# A minibinder meets a Bipolaris NADAR domain-containing protein

Our target is a NADAR domain-containing protein from Bipolaris.

Target sequence: MYHAPFVVENVEYKTTEHFFQAAKARHFKDNDTLRKIIDCDDPVKVKFLGKQVKHFDRKEWDVLKEETMKIGNAHKYQNPALQEKLLATGNRHLAECVPRDCFWGIGIGKAKAELNNGNYPGKNIMGHILEEVRQHFQDKIEHDQARKQVLGG

Starting minibinder: MDIKEKLREKFEDLLKDPALKGYRLAAVFFFDDEIYVELPRKNGSDPEDSITIRIDLSDTPEISVFGAEDEPEYRRILEKTGEIFAEVVKIARQ

The two are predicted to dock like this:
Amino acid sequence: MYHAPFVVENVEYKTTEHFFQAAKARHFKDNDTLRKIIDCDDPVKVKFLGKQVKHFDRKEWDVLKEETMKIGNAHKYQNPALQEKLLATGNRHLAECVPRDCFWGIGIGKAKAELNNGNYPGKNIMGHILEEVRQHFQDKIEHDQARKQVLGG
Amino acid sequence: MDIKEKLREKFEDLLKDPALKGYRLAAVFFFDDEIYVELPRKNGSDPEDSITIRIDLSDTPEISVFGAEDEPEYRRILEKTGEIFAEVVKIARQ
Repeated sequence: MYHAPFVVENVEYKTTEHFFQAAKARHFKDNDTLRKIIDCDDPVKVKFLGKQVKHFDRKEWDVLKEETMKIGNAHKYQNPALQEKLLATGNRHLAECVPRDCFWGIGIGKAKAELNNGNYPGKNIMGHILEEVRQHFQDKIEHDQARKQVLGG
Repeated sequence: MDIKEKLREKFEDLLKDPALKGYRLAAVFFFDDEIYVELPRKNGSDPEDSITIRIDLSDTPEISVFGAEDEPEYRRILEKTGEIFAEVVKIARQ
């Protein structure tokens, strides 16, 4: 949990959890829960507020949740310090080491994954999203450098 | 023993019930007038699969259950939480 707020479409979010749960509430038109999420300082509480979103449809949300998470992280990593850290990973495989989260994470902790020769049961969707966000910024840097070469500057 | 640990023990004891053998206790959170209890399914691993029990202490205490897949699961969790409800409220309000 890090205090690195970011802006998406002129709205500030304290964490990616705030953005994710706010997007859920907004999509299902639960404005009371949306307000509670935006006003809440504790991202752990925000997770529980998201579980209370009215008219929630799991199948509909499953279609949207990966892109929603990617949008949030793409904006978060516009922060120069965070972007530098992400780019420093080069082309390495990124793994979200969260025990018992087999969708966003690898389903096991870092120490256990290392004992298993890097094998893990989870889908690691967060790792894949971060690799895509990293690639986006790598491509932007290469484009900016190519433009500089062409334009002399 | 602080309030959070006493609450955790009550829910640990609740999960000893054979009717609830498919769940584990991940966390108990206490926010002002609310208790949140996170119960992942032992065979589930997506955050959306976790059961959350919310106990609202702000007025007349009440129980809410989120993340149940069907009515029997919802009712089972609600009924078992109800069996310890008075003691949970007493602990939370000390």

Every structure and every effect on binding here is a computational prediction, not a measurement.

## The binder's sheet and its acidic loop

Our first trial is F29L, and predicted affinity goes up. On the binder's first strand, phenylalanine rests against target V44 and F48, whereas leucine touches only F48. The contacts alone don't explain the gain, though perhaps a smaller hydrophobic side chain fits more comfortably beside that ring. F29L joins the baseline, the best design so far, on which each trial builds.

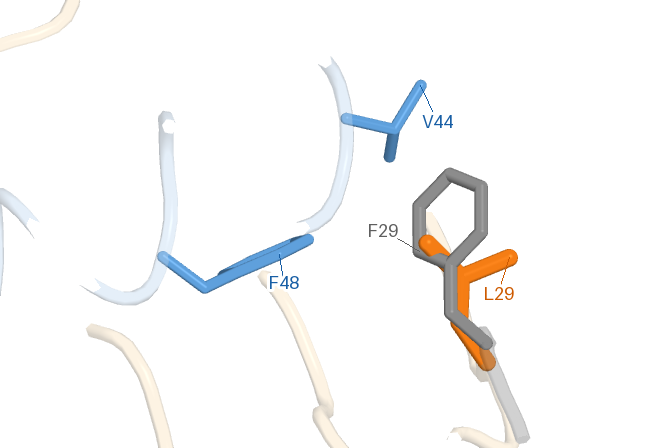
F29L beside target V44 and F48, with the old side chain in gray, the new one in orange and target residues in blue. In every panel, a dashed line is a polar contact in that particular model; a bond that most other predictions lack is treated as absent in the text.

It would seem that Y36K, on the second strand, leaves predicted affinity far lower. The tyrosine lies against target K45 and F48 and hydrogen-bonds to target Q52. With lysine, the binder cannot be placed reliably, so we can only infer that losing the ring hurts, perhaps along with putting a positive charge near target K45. We keep the tyrosine.

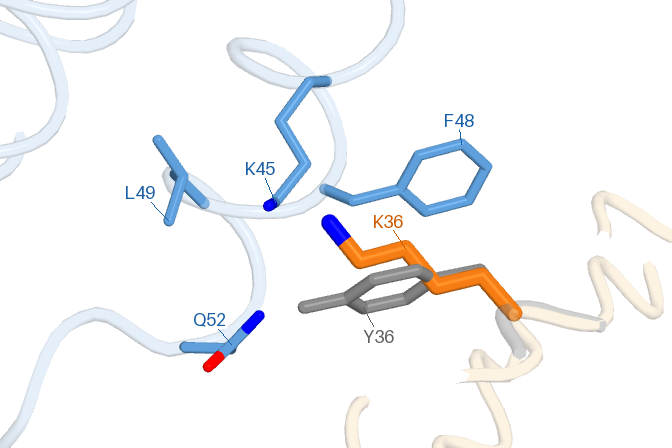
Y36K laid onto the earlier design's pose, with target K45, F48, L49 and Q52.

Variant S45D, assessed against the target, shows a loss in predicted affinity. This loop serine only grazes target D101 and C102. Aspartate settles against C102 and forms backbone hydrogen bonds with target C102 and F103. Elsewhere, target K45 swaps its salt bridge from binder E34 to D32, binder R54 meets target Q52, and binder E48 leaves target R58. Those shifts may outweigh the local gains, and the baseline stands.

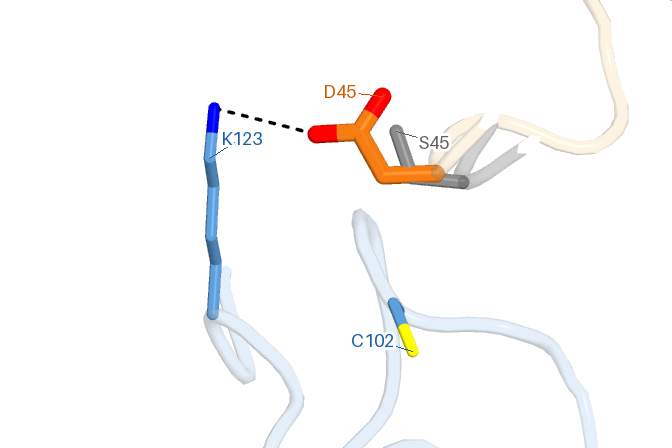
S45D with target C102 and K123.

If we apply E38Q and P47V together, binding is predicted to drop sharply. Binder E38, on the second strand, forms a salt bridge with target K47 and leans on F48, while the loop's P47 nestles against target D101 and W104. The variant has no dependable pose. Losing the charge or the proline's rigidity could be responsible, but we can't separate them, and neither mutation stays.

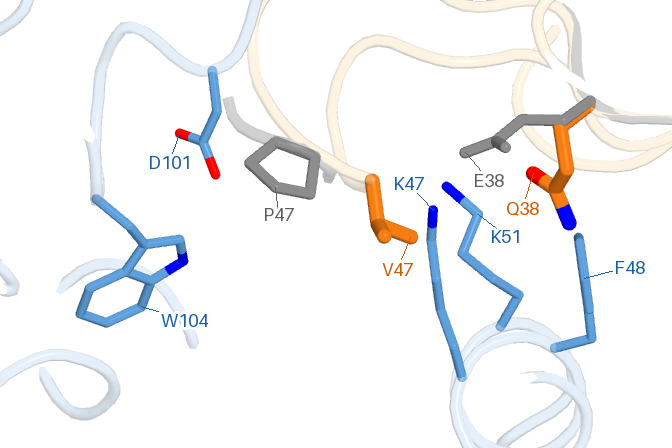
E38Q and P47V laid onto the earlier design's pose, with target K47, F48, K51, D101 and W104.

Back on the second strand, Y36V appears highly detrimental to predicted binding. Valine still reaches target F48, but gives up the tyrosine's contacts with target K45 and Q52. Binder E38 loses its salt bridge to target K47, and binder D46 lets go of target R58 and F103, although binder P47 and D49 gain contacts with target K51 and R58, respectively. Both replacements suggest that this site needs tyrosine's reach and hydrogen bond, so Y36 remains.

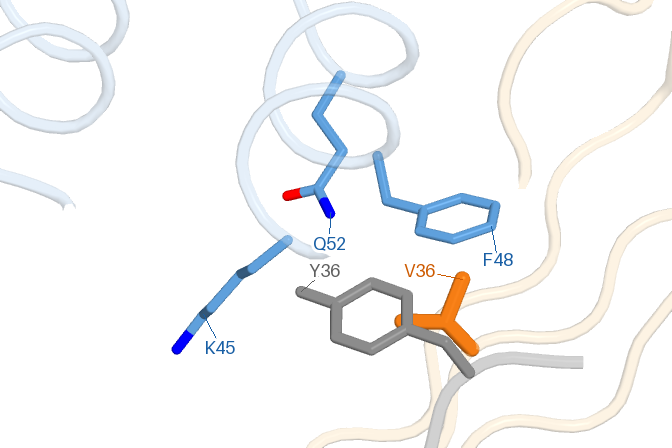
Y36V with target K45, F48 and Q52.

With D46P and F66M, the binder's modelled grip is far looser than before. In the loop, D46 forms salt bridges with target R58 and K65 and touches F103, despite the like charge of target D62 nearby. On the fourth strand, F66 lies against target K51 and Q52. No trustworthy arrangement emerges for the variant. Proline removes the charge and may distort the loop, but methionine could share the blame. We discard both.

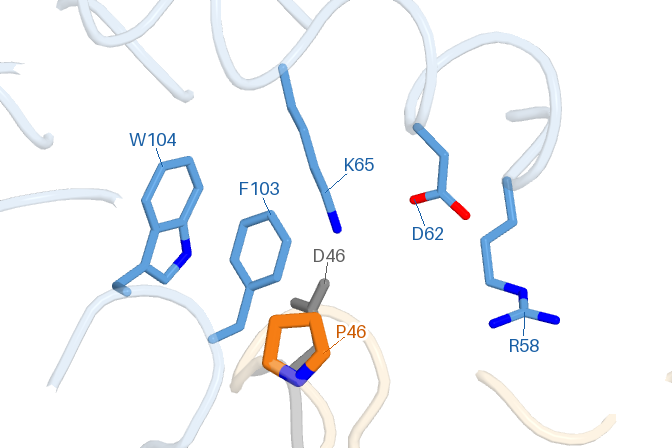
D46P with target R58, D62, K65, F103 and W104.

For F31E, on the first strand, the affinity prediction comes back sharply down. Phenylalanine covers a patch formed by target V44, K45 and F48. Glutamate could in principle pair with that lysine, yet the complex no longer takes a clear shape. A charged group is probably a poor substitute for a ring on this largely nonpolar surface, and F31 stays.

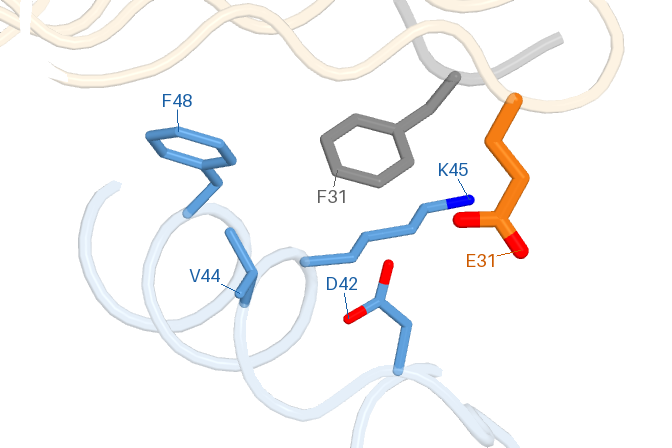
F31E with target D42, V44, K45 and F48.

It would seem that D49Q, in the loop, leaves computed affinity lower. Aspartate makes a salt bridge with target R58, while neutral glutamine merely rests against it. Binder P47 also loses its packing against target W104, and binder E48 against R58. The charge pair may help seat the whole loop, and we retain it.

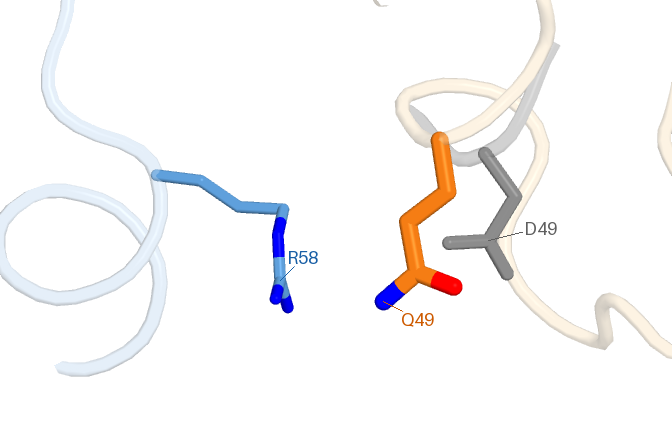
D49Q with target R58.

## Along the target helix from V44 to Q52

Variant T52V, set against the target, gives a gain in predicted affinity. On the binder's third strand, threonine touches target F48. Valine keeps that contact and adds target K51. Binder E48 also gains a backbone hydrogen bond to K51, and binder R54 comes against target Q52. We have exchanged a hydroxyl for a methyl at almost the same size, which plausibly suits an aromatic ring and a lysine's hydrocarbon stem. T52V joins F29L in the baseline.

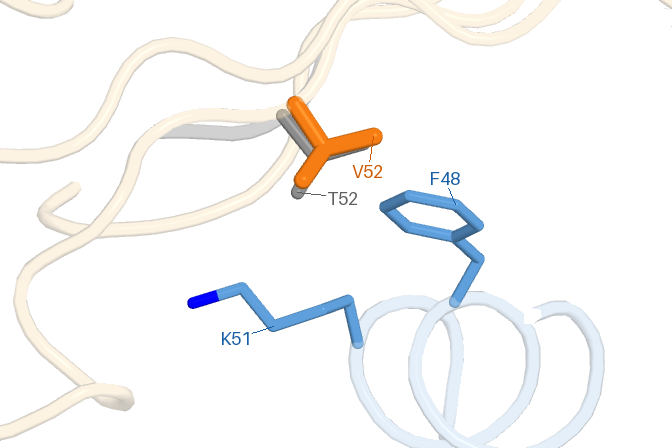
T52V with target F48 and K51.

If we apply F31H, binding is expected to go down. Where phenylalanine spans target V44, K45 and F48, histidine only brushes K45. A smaller, more polar ring seems unable to cover the same patch, so the baseline is unchanged.

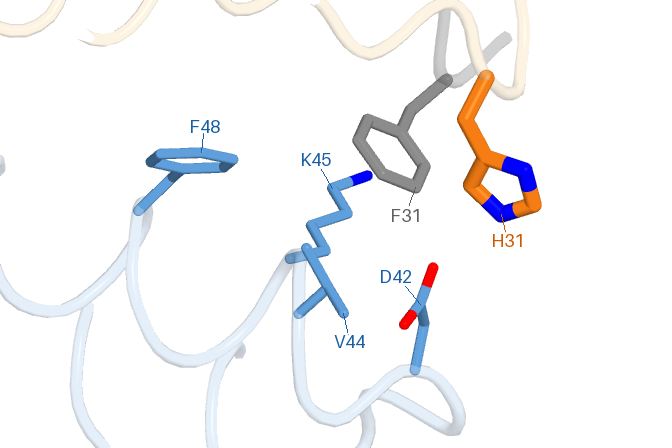
F31H with target D42, V44, K45 and F48.

R54H, on the third strand, appears inconsequential for predicted binding. Arginine lies against target Q52 and hydrogen-bonds to it, while histidine hardly reaches it. Binder F31 also loses contact with target F48. These losses don't explain the level result, though they suggest that the arginine contributes little. We don't carry the mutation forward.

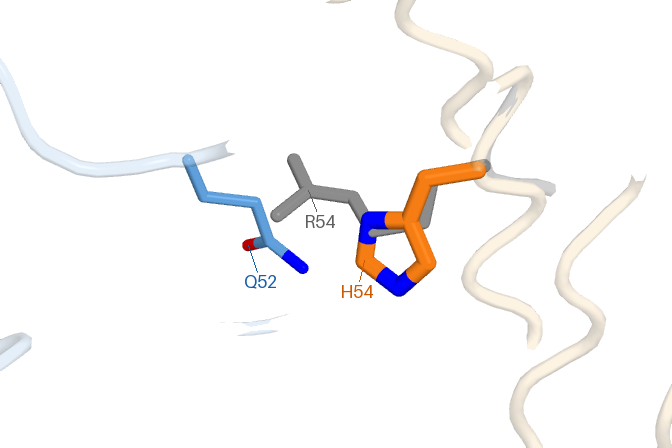
R54H with target Q52.

Now pair F31H with I91E, and the predicted grip is looser than the baseline's. This time histidine touches target D42 and K45 and hydrogen-bonds to the lysine, but it again lacks phenylalanine's contacts with target V44 and F48. Position 91, on the binder's second helix, has no consistent target contact with either side chain. Since F31H loses on its own, it may account for this result too. Neither mutation is kept.

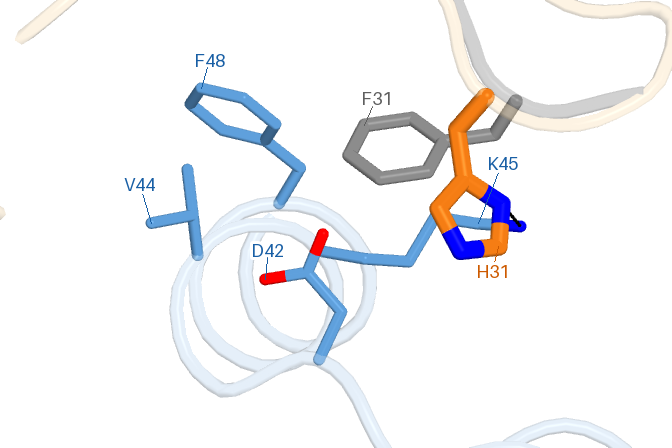
F31H with target D42, V44, K45 and F48 around it.

## Around target R100, Q52 and K45

For R24E with F66Y, the affinity prediction comes back up. Binder R24, in a loop, presses against target R100, putting two positive charges together. Glutamate turns that encounter into a salt bridge. On the fourth strand, tyrosine keeps phenylalanine's contacts with target K51 and Q52. Meanwhile, binder Y36 slips off target K45, and binder R54 loses its hydrogen bond and packing with Q52. Charge reversal is the tempting explanation, but neither mutation is tested alone. Both enter the baseline.

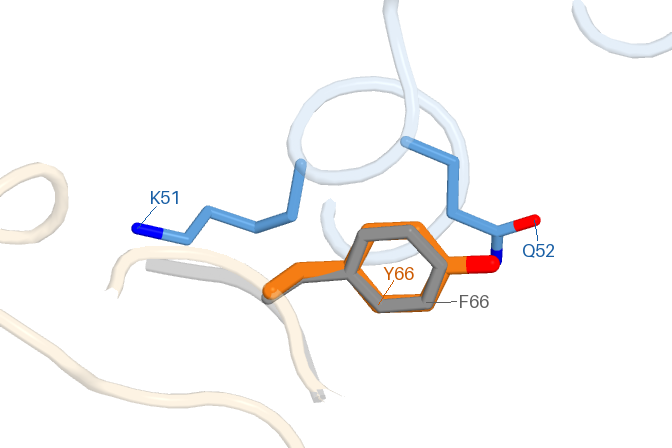
F66Y with target K51 and Q52.

On this new baseline, it would seem that R54H leaves predicted affinity about where it was. Arginine and histidine both just skim target Q52, and binder Y36 regains its contact with target K45. Position 54 again looks peripheral, and we stay with arginine.

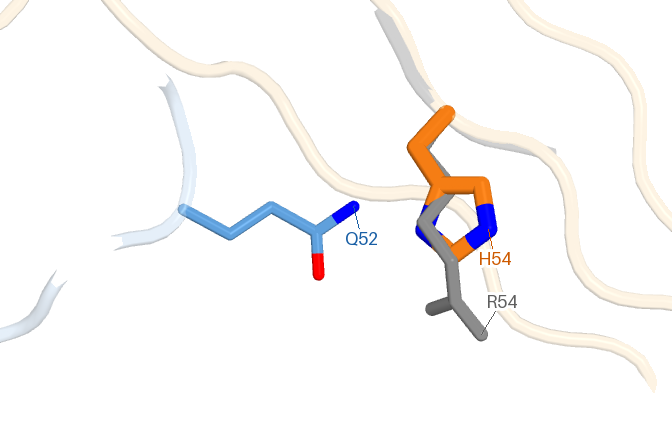
R54H beside target Q52.

The variant carrying E34D and R41Y, judged against the target, shows a loss in computed affinity. On the second strand, aspartate preserves glutamate's salt bridge with target K45, but binder F31 loses touch with target V44. At binder loop position 41, neither residue makes lasting contact with the target. The shorter acid may disturb nearby packing, or the tyrosine may act indirectly. We leave both out.

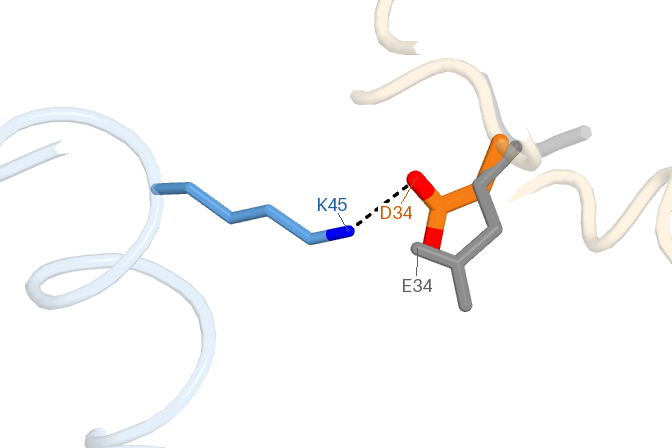
E34D with target K45.

## The whole interface

The best design carries R24E, F29L, T52V and F66Y. Its interface is modelled with confidence, and its predicted binding is far better than the starting design's.

Final minibinder: MDIKEKLREKFEDLLKDPALKGYELAAVLFFDDEIYVELPRKNGSDPEDSIVIRIDLSDTPEISVYGAEDEPEYRRILEKTGEIFAEVVKIARQ

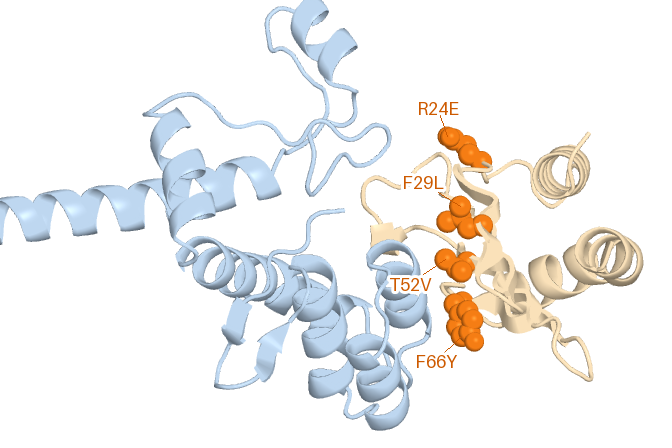
The final complex, with the target in pale blue, the binder in pale orange and side chains that differ from the start as orange spheres.

So what does this target want? The predictions favor a hydrophobic sheet face around target F48: leucine at binder position 29, phenylalanine at 31, valine at 52, and a tyrosine at 36 that also hydrogen-bonds to target Q52. An aromatic residue at binder position 66 continues that surface toward target K51 and Q52, while position 54 accepts either arginine or histidine.

Around that face, they favor acids opposite the target's positive charges. Binder E24 pairs with target R100, E34 with target K45, E38 with target K47, D46 with target R58 and K65, E48 with target K24, and D49 with target R58. Of these acids, only D49 is tested on its own. Within the acidic loop, binder P47 supplies packing against target D101 and W104.

The predictions argue against polar or charged replacements at binder position 31, giving up the tyrosine at 36, or neutralizing D49. They also discourage adding aspartate at 45, where it finds no salt bridge. What they favor is negative charge where a positive partner awaits it, and well-fitting nonpolar side chains over target V44 and F48.